The target is a ferritin-like domain-containing protein from Cyanophyceae.

Target sequence: MRLPLGLDAEVFLSILIGAMDTEAPIRGYTQTSRQYLEKLHPQMARFVGGTVGENGELLELGLWEKEERQHTPALIKIYTQLTGEKITPKLRTVRGYLPTDDAYEDLYRHGLHRIATEYGATCLYIWLMAHTTGALQDVLEELAQDEINHMTKFWGFGVWAFPDTGLMRIGRTLIKTRSPFWSS

Starting binder sequence: RRRIIRKLYRRFRRLLFRLRRNERENERFFAKNGGDGNEEKPRRYRRQARIMFRRFFRAMLRALRRLR

Modelled complex:
Amino acid sequence: MRLPLGLDAEVFLSILIGAMDTEAPIRGYTQTSRQYLEKLHPQMARFVGGTVGENGELLELGLWEKEERQHTPALIKIYTQLTGEKITPKLRTVRGYLPTDDAYEDLYRHGLHRIATEYGATCLYIWLMAHTTGALQDVLEELAQDEINHMTKFWGFGVWAFPDTGLMRIGRTLIKTRSPFWSS
Amino acid sequence: RRRIIRKLYRRFRRLLFRLRRNERENERFFAKNGGDGNEEKPRRYRRQARIMFRRFFRAMLRALRRLR
Repeated sequence: MRLPLGLDAEVFLSILIGAMDTEAPIRGYTQTSRQYLEKLHPQMARFVGGTVGENGELLELGLWEKEERQHTPALIKIYTQLTGEKITPKLRTVRGYLPTDDAYEDLYRHGLHRIATEYGATCLYIWLMAHTTGALQDVLEELAQDEINHMTKFWGFGVWAFPDTGLMRIGRTLIKTRSPFWSS
Repeated sequence: RRRIIRKLYRRFRRLLFRLRRNERENERFFAKNGGDGNEEKPRRYRRQARIMFRRFFRAMLRALRRLR
């Protein structure tokens, strides 16, 4: 497979494999965030954590999680079409959501990390689009649209729920929480 | 090369259109946020998302032109 802008196919495939492997289960975040979101904004709670029954059982996944779960199969399909080979993504250790005794700050902190993750994914898919054409580019554009939808929803919630935030608080929050979530 | 970049730009414009549509949808989705009536900060942050993606796209185009 020749990439139209000169990118090494091996580099492109390595990035594609990395993207497949980083789609980690998000149940810890959605379960905890849903609880706090339900009181603040029930529609956002459903978007993130889905619909639960009277006993707390998950009846339906939220739209965010439904869309995220479709990304890995799409990436595998792209890989198989490019290489003619099948691939199984590597299992990753699920990193749990680690709440503190301040639920409001937890929601802020994890919301910022979610926004950053969705923005990064959007940028990654746009970059991969730039190195493909045709049907591959169509699929990558759809993935990018999903990530734009996710990022803008979390961004909108953050602006709505935390109107007093600013660049300094954002920076401190991301630096302060880097160790438990990003470095371990 | 130039034809490929024009096609990429058209696709990026579709992504920007999606972003604008999401902003309108989000206005309704978050309409019941404690209405003190101040919309200035939310409008600034929504504009920032568009700026972030445009800046990224321009940087990406510069990098792609260097790759040859």

All structures and outcomes here are computed predictions, and real binding may differ.

## Trial 1

What does R11->N/R14->Y/L15->I do to the binder's first helix?

It is expected to hurt, so the starting binder remains the best design so far. R11 forms salt bridges with the target's D138 and E141, R14 also pairs with E141, and L15 rests against a largely nonpolar patch including I126, M129 and I148. The variant has no reliable placement. Losing two positive charges beside acidic residues is a plausible cause, though the branched isoleucine may also fit poorly.

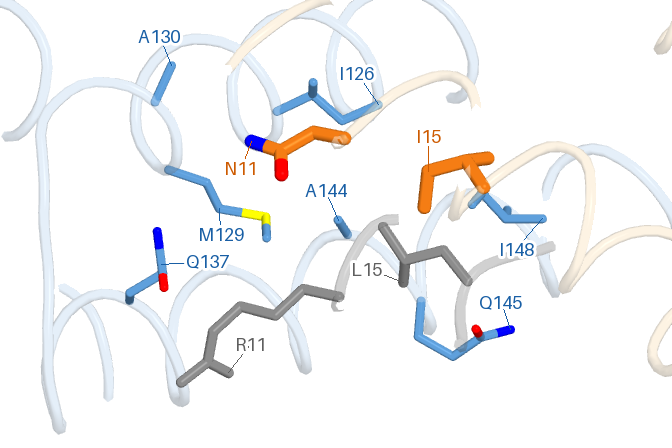
L15->I and R11->N near the target's M129, Q137 and I148, with old side chains gray, new ones orange and target residues blue. Throughout, dashed lines are the polar contacts of just the one model drawn; the text follows the consensus of the predictions, so the two can differ.

## Trial 2

How does the binder fare with N22->A/K32->R/N33->H/F56->L?

The set is expected to hurt and is dropped. N22 hydrogen bonds to the target's T152, N33 lies against W160, and K32 hardly reaches the target. On the second helix, F56 covers the target's C123 and I126, which a smaller leucine might do less well. With no dependable model of the complex, the cause stays open.

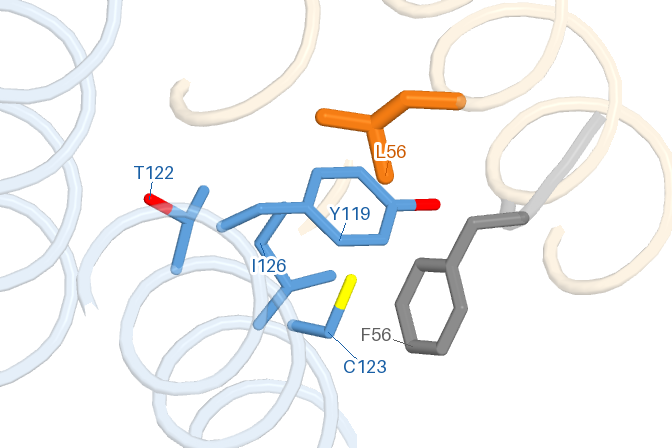
F56->L, overlaid on the earlier pose, beside the target's Y119, T122, C123 and I126.

## Trial 3

What happens with R14->E/N26->L/Y45->W?

Together they are expected to hurt, and none is kept. Glutamate replaces R14's attraction to the target's E141 with a like charge, leucine cannot make N26's hydrogen bonds to T152 and K153, and tryptophan adds bulk where Y45 meets W155 and V159. Any of these could explain the uncertain placement.

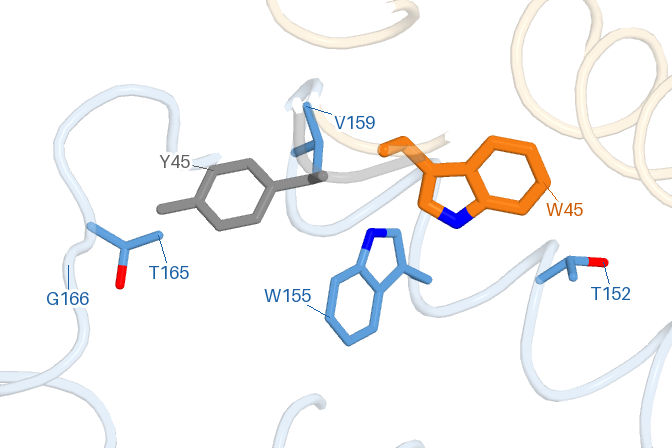
Y45->W, overlaid on the earlier pose, near the target's T152, W155 and V159.

## Trial 4

What about Y45->D alone, on the second helix?

This substitution is expected to hurt and is discarded. The tyrosine ring lies on the target's W155 and V159, and with aspartate the binder finds no convincing position. A short, charged side chain probably makes a poor partner for this hydrophobic surface.

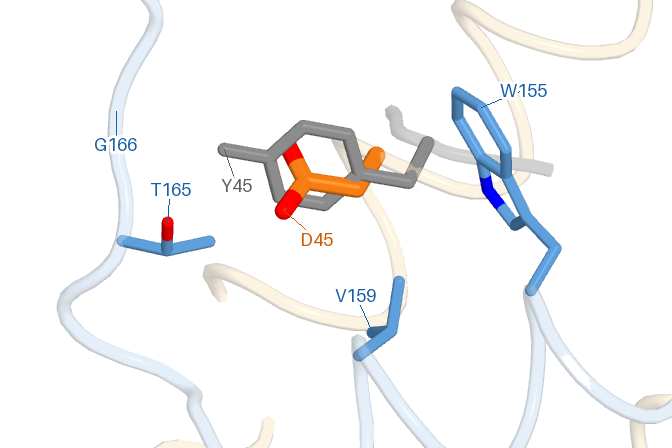
Y45->D, overlaid on the earlier pose, beside the target's W155 and V159.

## Trial 5

What is the effect of L64->N, near the binder's C-terminus?

Little change is expected, and leucine stays. L64 contacts the target's L5 and H131, whereas asparagine only grazes A130. Elsewhere, the binder's N33 and G34 gain hydrogen bonds to the target's Q43 and W160. Either those compensate or the leucine contributes little.

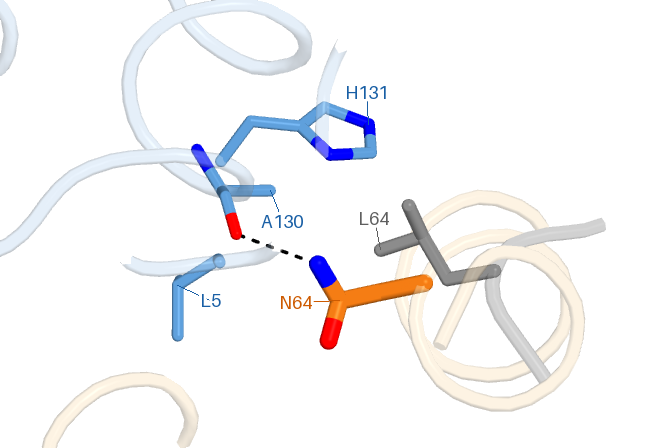
L64->N beside the target's L5, A130 and H131.

## Trial 6

How does the first helix respond to R11->I/R14->I/L19->P?

The combination is expected to hurt and goes no further. Both arginines give up their salt bridges to the target's acidic patch. Proline replaces a leucine that touches the target's I148, and it also tends to disrupt helices. No trustworthy pose emerges, and the charge and backbone effects cannot be separated.

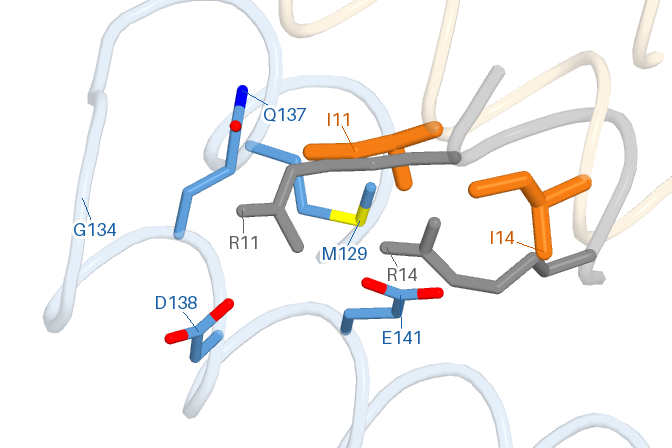
R11->I and R14->I, overlaid on the earlier pose, near the target's Q137, D138 and E141.

## Trial 7

What does G34->S do in the loop between the binder's helices?

It is expected to help greatly, giving a new best design so far. Glycine and serine both merely brush the target's W160, so local contacts do not explain the gain. The binder shifts: its R11, R18 and K41 gain packing against the target's D138, I148 and W160 respectively, while its L19, Y45 and M52 lose some. Serine is less flexible than glycine and may steady the loop that positions the helices.

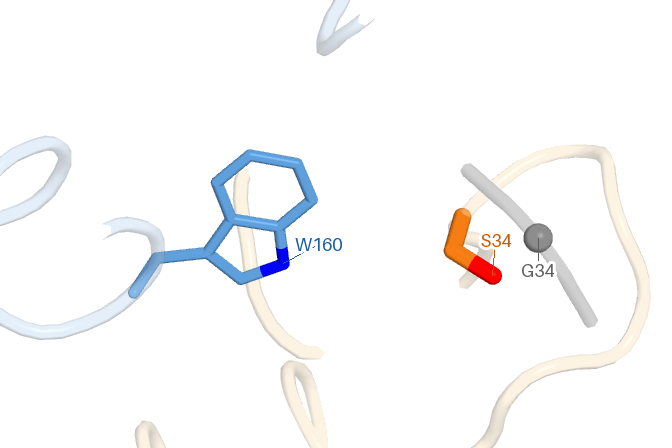
G34->S near the target's W160, with the old binder overlaid on the new pose.

## Trial 8

What follows from P42->S/R44->V/Q48->D, early in the second helix?

These are expected to help, and all three join S34 in the best design so far. Position 42 stays at the fringe of the target's W160. R44 hydrogen bonds to the backbone of the target's V159 and W160, whereas valine makes a nonpolar contact with V159. Position 48 moves from the target's V159 to W155.

The pose shifts again, with the binder's L19 regaining the target's I148 and N26 gaining a hydrogen bond to T152, though L15 leaves I126. Removing proline may ease the helix, but no single substitution can be credited.

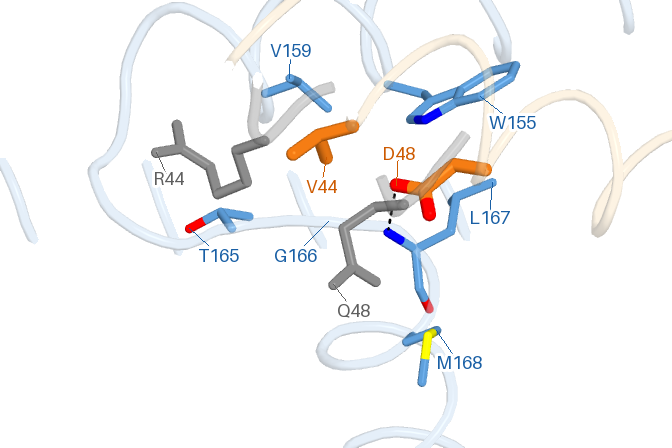
R44->V and Q48->D near the target's W155 and V159, with the old binder overlaid on the new pose.

## Trial 9

Does I4->E, near the binder's N-terminus, make a difference?

It is expected to be roughly neutral, so isoleucine is retained. Both side chains lie against T133 in a target loop, suggesting that this edge position does not need to be hydrophobic.

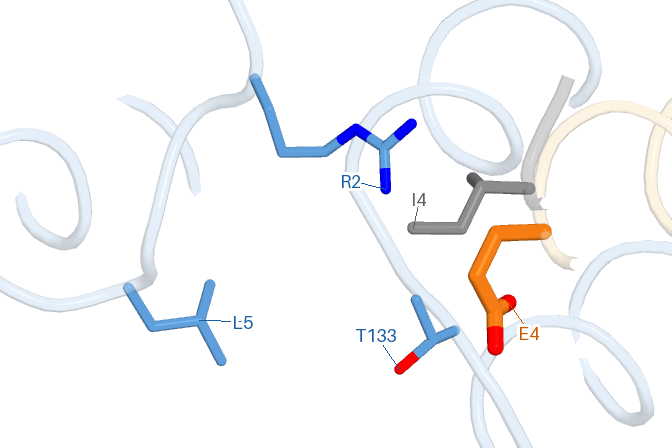
I4->E beside the target's R2, L5 and T133.

## Trial 10

How about F29->W, late in the first helix?

No real change is expected, and it is not adopted. Tryptophan keeps the phenylalanine's contacts with the target's Q43 and K153 but loses H41, and a few contacts elsewhere on this helix lapse. The site seems to accept a larger ring without rewarding it.

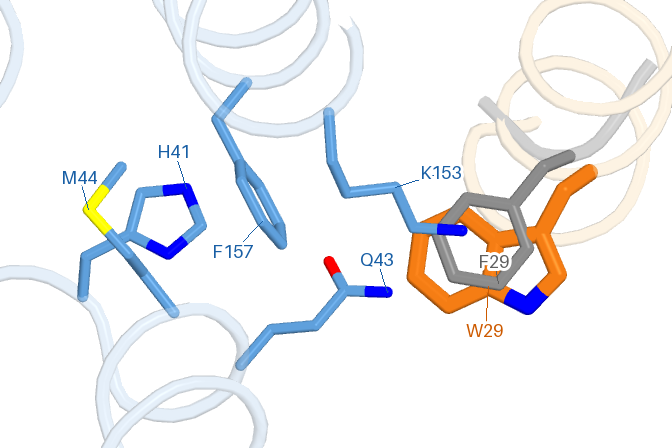
F29->W near the target's H41, Q43 and K153.

## Trial 11

What comes of I4->V/F30->W/N33->H/Y45->S?

This set is expected to hurt badly and is rejected. F30 nestles among target residues including M44, G156, F157 and W160, where tryptophan may be too large. Serine removes the ring that Y45 spreads over W155, G156, V159 and W160, echoing trial 4. I4 and N33 have smaller footprints, on the target's T133 and H41. The variant cannot be placed reliably, so the aromatic positions are only the likeliest suspects.

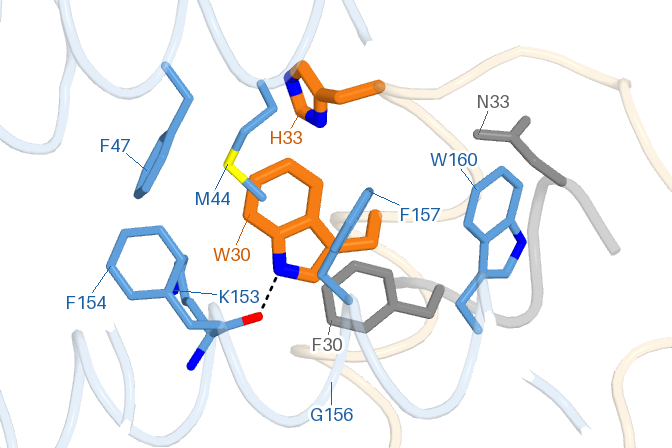
F30->W and N33->H near the target's M44, G156, F157 and W160.

## Trial 12

What do the substitutions R11->L/N33->I/V44->L bring?

They are expected to hurt considerably and are left behind. Leucine at 11 touches the target's M129 and A130, but arginine's salt bridges to D138 and E141 and hydrogen bond to Q137 are gone. I33 trades the target's H41 for Q43 and F157, while L44 nearly loses V159. The binder shifts, and its L8 and F12 lose contacts too. New hydrophobic packing apparently fails to make up for these losses.

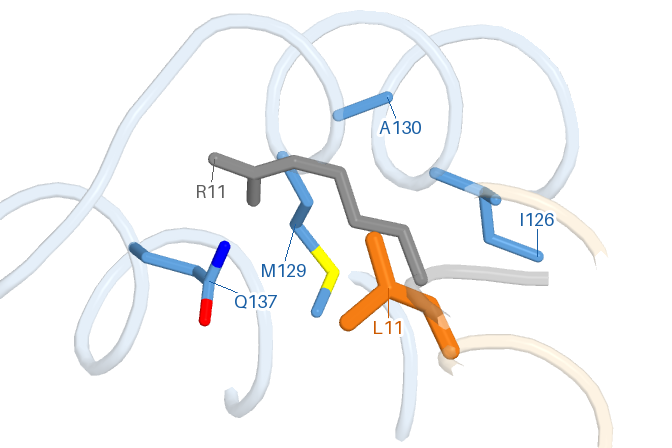
R11->L near the target's M129, A130 and Q137, with the old binder overlaid on the new pose.

## Trial 13

What does R47->Y change on the second helix?

It is expected to leave things about the same, and arginine stays. R47 only skims the target's M168, and tyrosine makes no consistent contact, so there seems little to lose or gain.

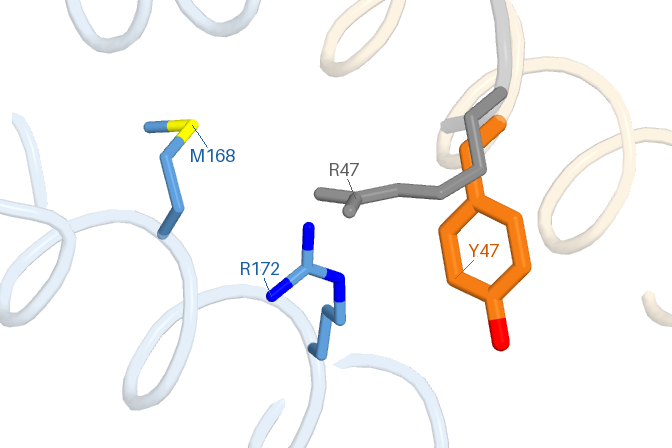
R47->Y near the target's M168 and R172.

## Trial 14

Where does L15->Y/F29->S/D48->A/A63->K lead?

It is expected to hurt severely, and the best design so far stands. L15 fits among the target's M129, A144, Q145 and I148, which tyrosine may crowd. Serine and alanine shrink the side chains that meet the target's K153 and W155 respectively, and lysine puts a charge near I126, W127 and A130. Without a credible pose, these explanations remain tentative.

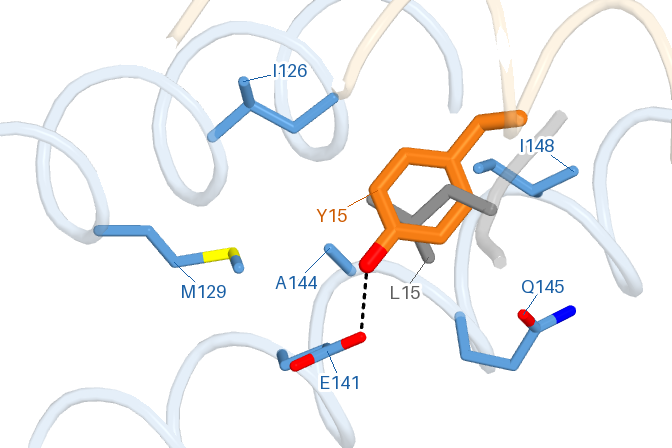
L15->Y among the target's I126, M129, A144 and I148.

## Trial 15

How does I4->V/R11->W/L15->I/R18->F work out on the first helix?

These substitutions are expected to hurt a great deal, and none is carried forward. Tryptophan cannot supply R11's salt bridges, and isoleucine reshapes L15's fit against the target's M129 and I148. I4 and R18 are more peripheral, near the target's T133 and N149 respectively. The placement is again uncertain. As in trial 1, positions 11 and 15 change together, so neither can be singled out.

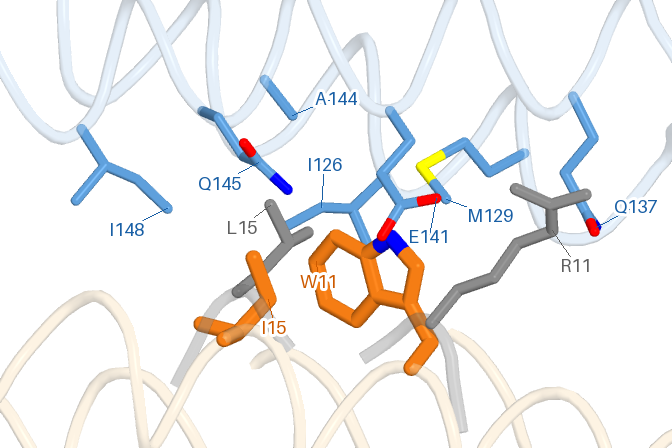
R11->W and L15->I near the target's M129, Q137, E141 and I148.

## Trial 16

What happens with K32->G, at the end of the first helix?

The effect is expected to be negligible, and lysine is kept. Neither residue holds a lasting contact with the target. The binder's N38 loses a hydrogen bond to the target's W160, at little apparent cost.

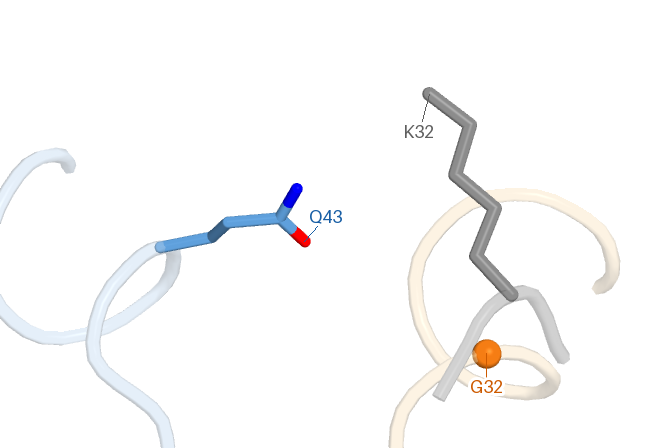
K32->G near the target's Q43.

## Trial 17

What results from F12->Y/N22->A/M52->I/A63->H, across both helices?

The group is expected to help and becomes the best design so far. Y12 keeps the target's M129 while exchanging I126 for A130. A22 stays against T152 without asparagine's hydrogen bonds to N149 and T152, which suggests they are dispensable here. I52 moves from the target's M151 and W155 to I175, and H63 makes fuller contact with A130 than alanine does.

The binder's D48 also reaches the target's R172, although R47 now lies near that like charge. Better packing may explain the gain, but it belongs to the group: N22->A also appears in the unfavorable trial 2.

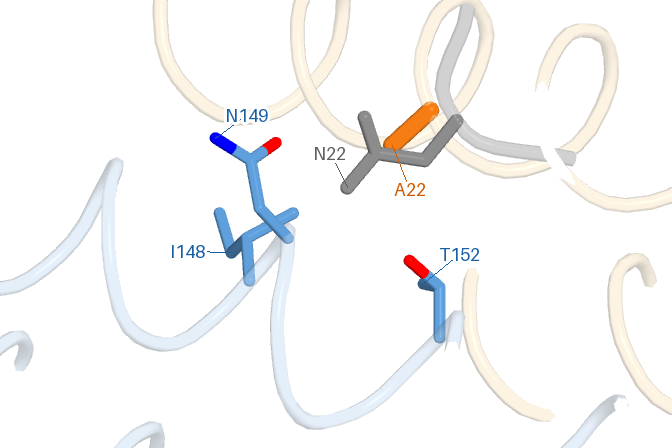
N22->A beside the target's I148, N149 and T152.

## The resulting design

The best design overall comes from trial 17 and combines the substitutions of trials 7, 8 and 17. It is predicted to be far better than the starting binder, with a confidently modelled interface.

Final binder sequence: RRRIIRKLYRRYRRLLFRLRRAERENERFFAKNSGDGNEEKSRVYRRDARIIFRRFFRAMLRHLRRLR

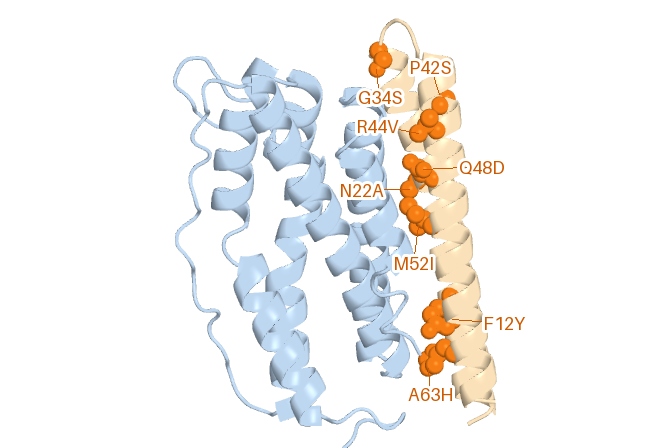
The whole final complex, with the target pale blue, the binder pale orange and side chains that differ from the start as orange spheres.

## What does this target want from a binder?

On the first helix, the predictions favor arginines at binder positions 11 and 14, facing the target's acidic D138 and E141, and leucine at 15 against M129 and I148. Further along, N26 supplies hydrogen bonds to the target's T152 and K153, and F30 a ring against F157 and W160. Every variant replacing one of these fares worse, although always alongside other substitutions.

On the second helix, the clearest preference is for tyrosine at 45, covering the target's W155 through W160. The final model also places the binder's F56 against the target's Y119, I126 and F181, I52 against I175, and D48 in a salt bridge with R172. Between the helices, serine at 34 in place of glycine brings the largest predicted gain from a lone substitution. Positions 4, 32, 47 and 64 tolerate the single changes tried, as 29 tolerates another aromatic ring.

The predictions argue against removing the positive charges facing the acidic patch or putting a short, polar side chain at 45. More tentatively, they discourage enlarging the residues at 15 and 30 or placing proline within the first helix.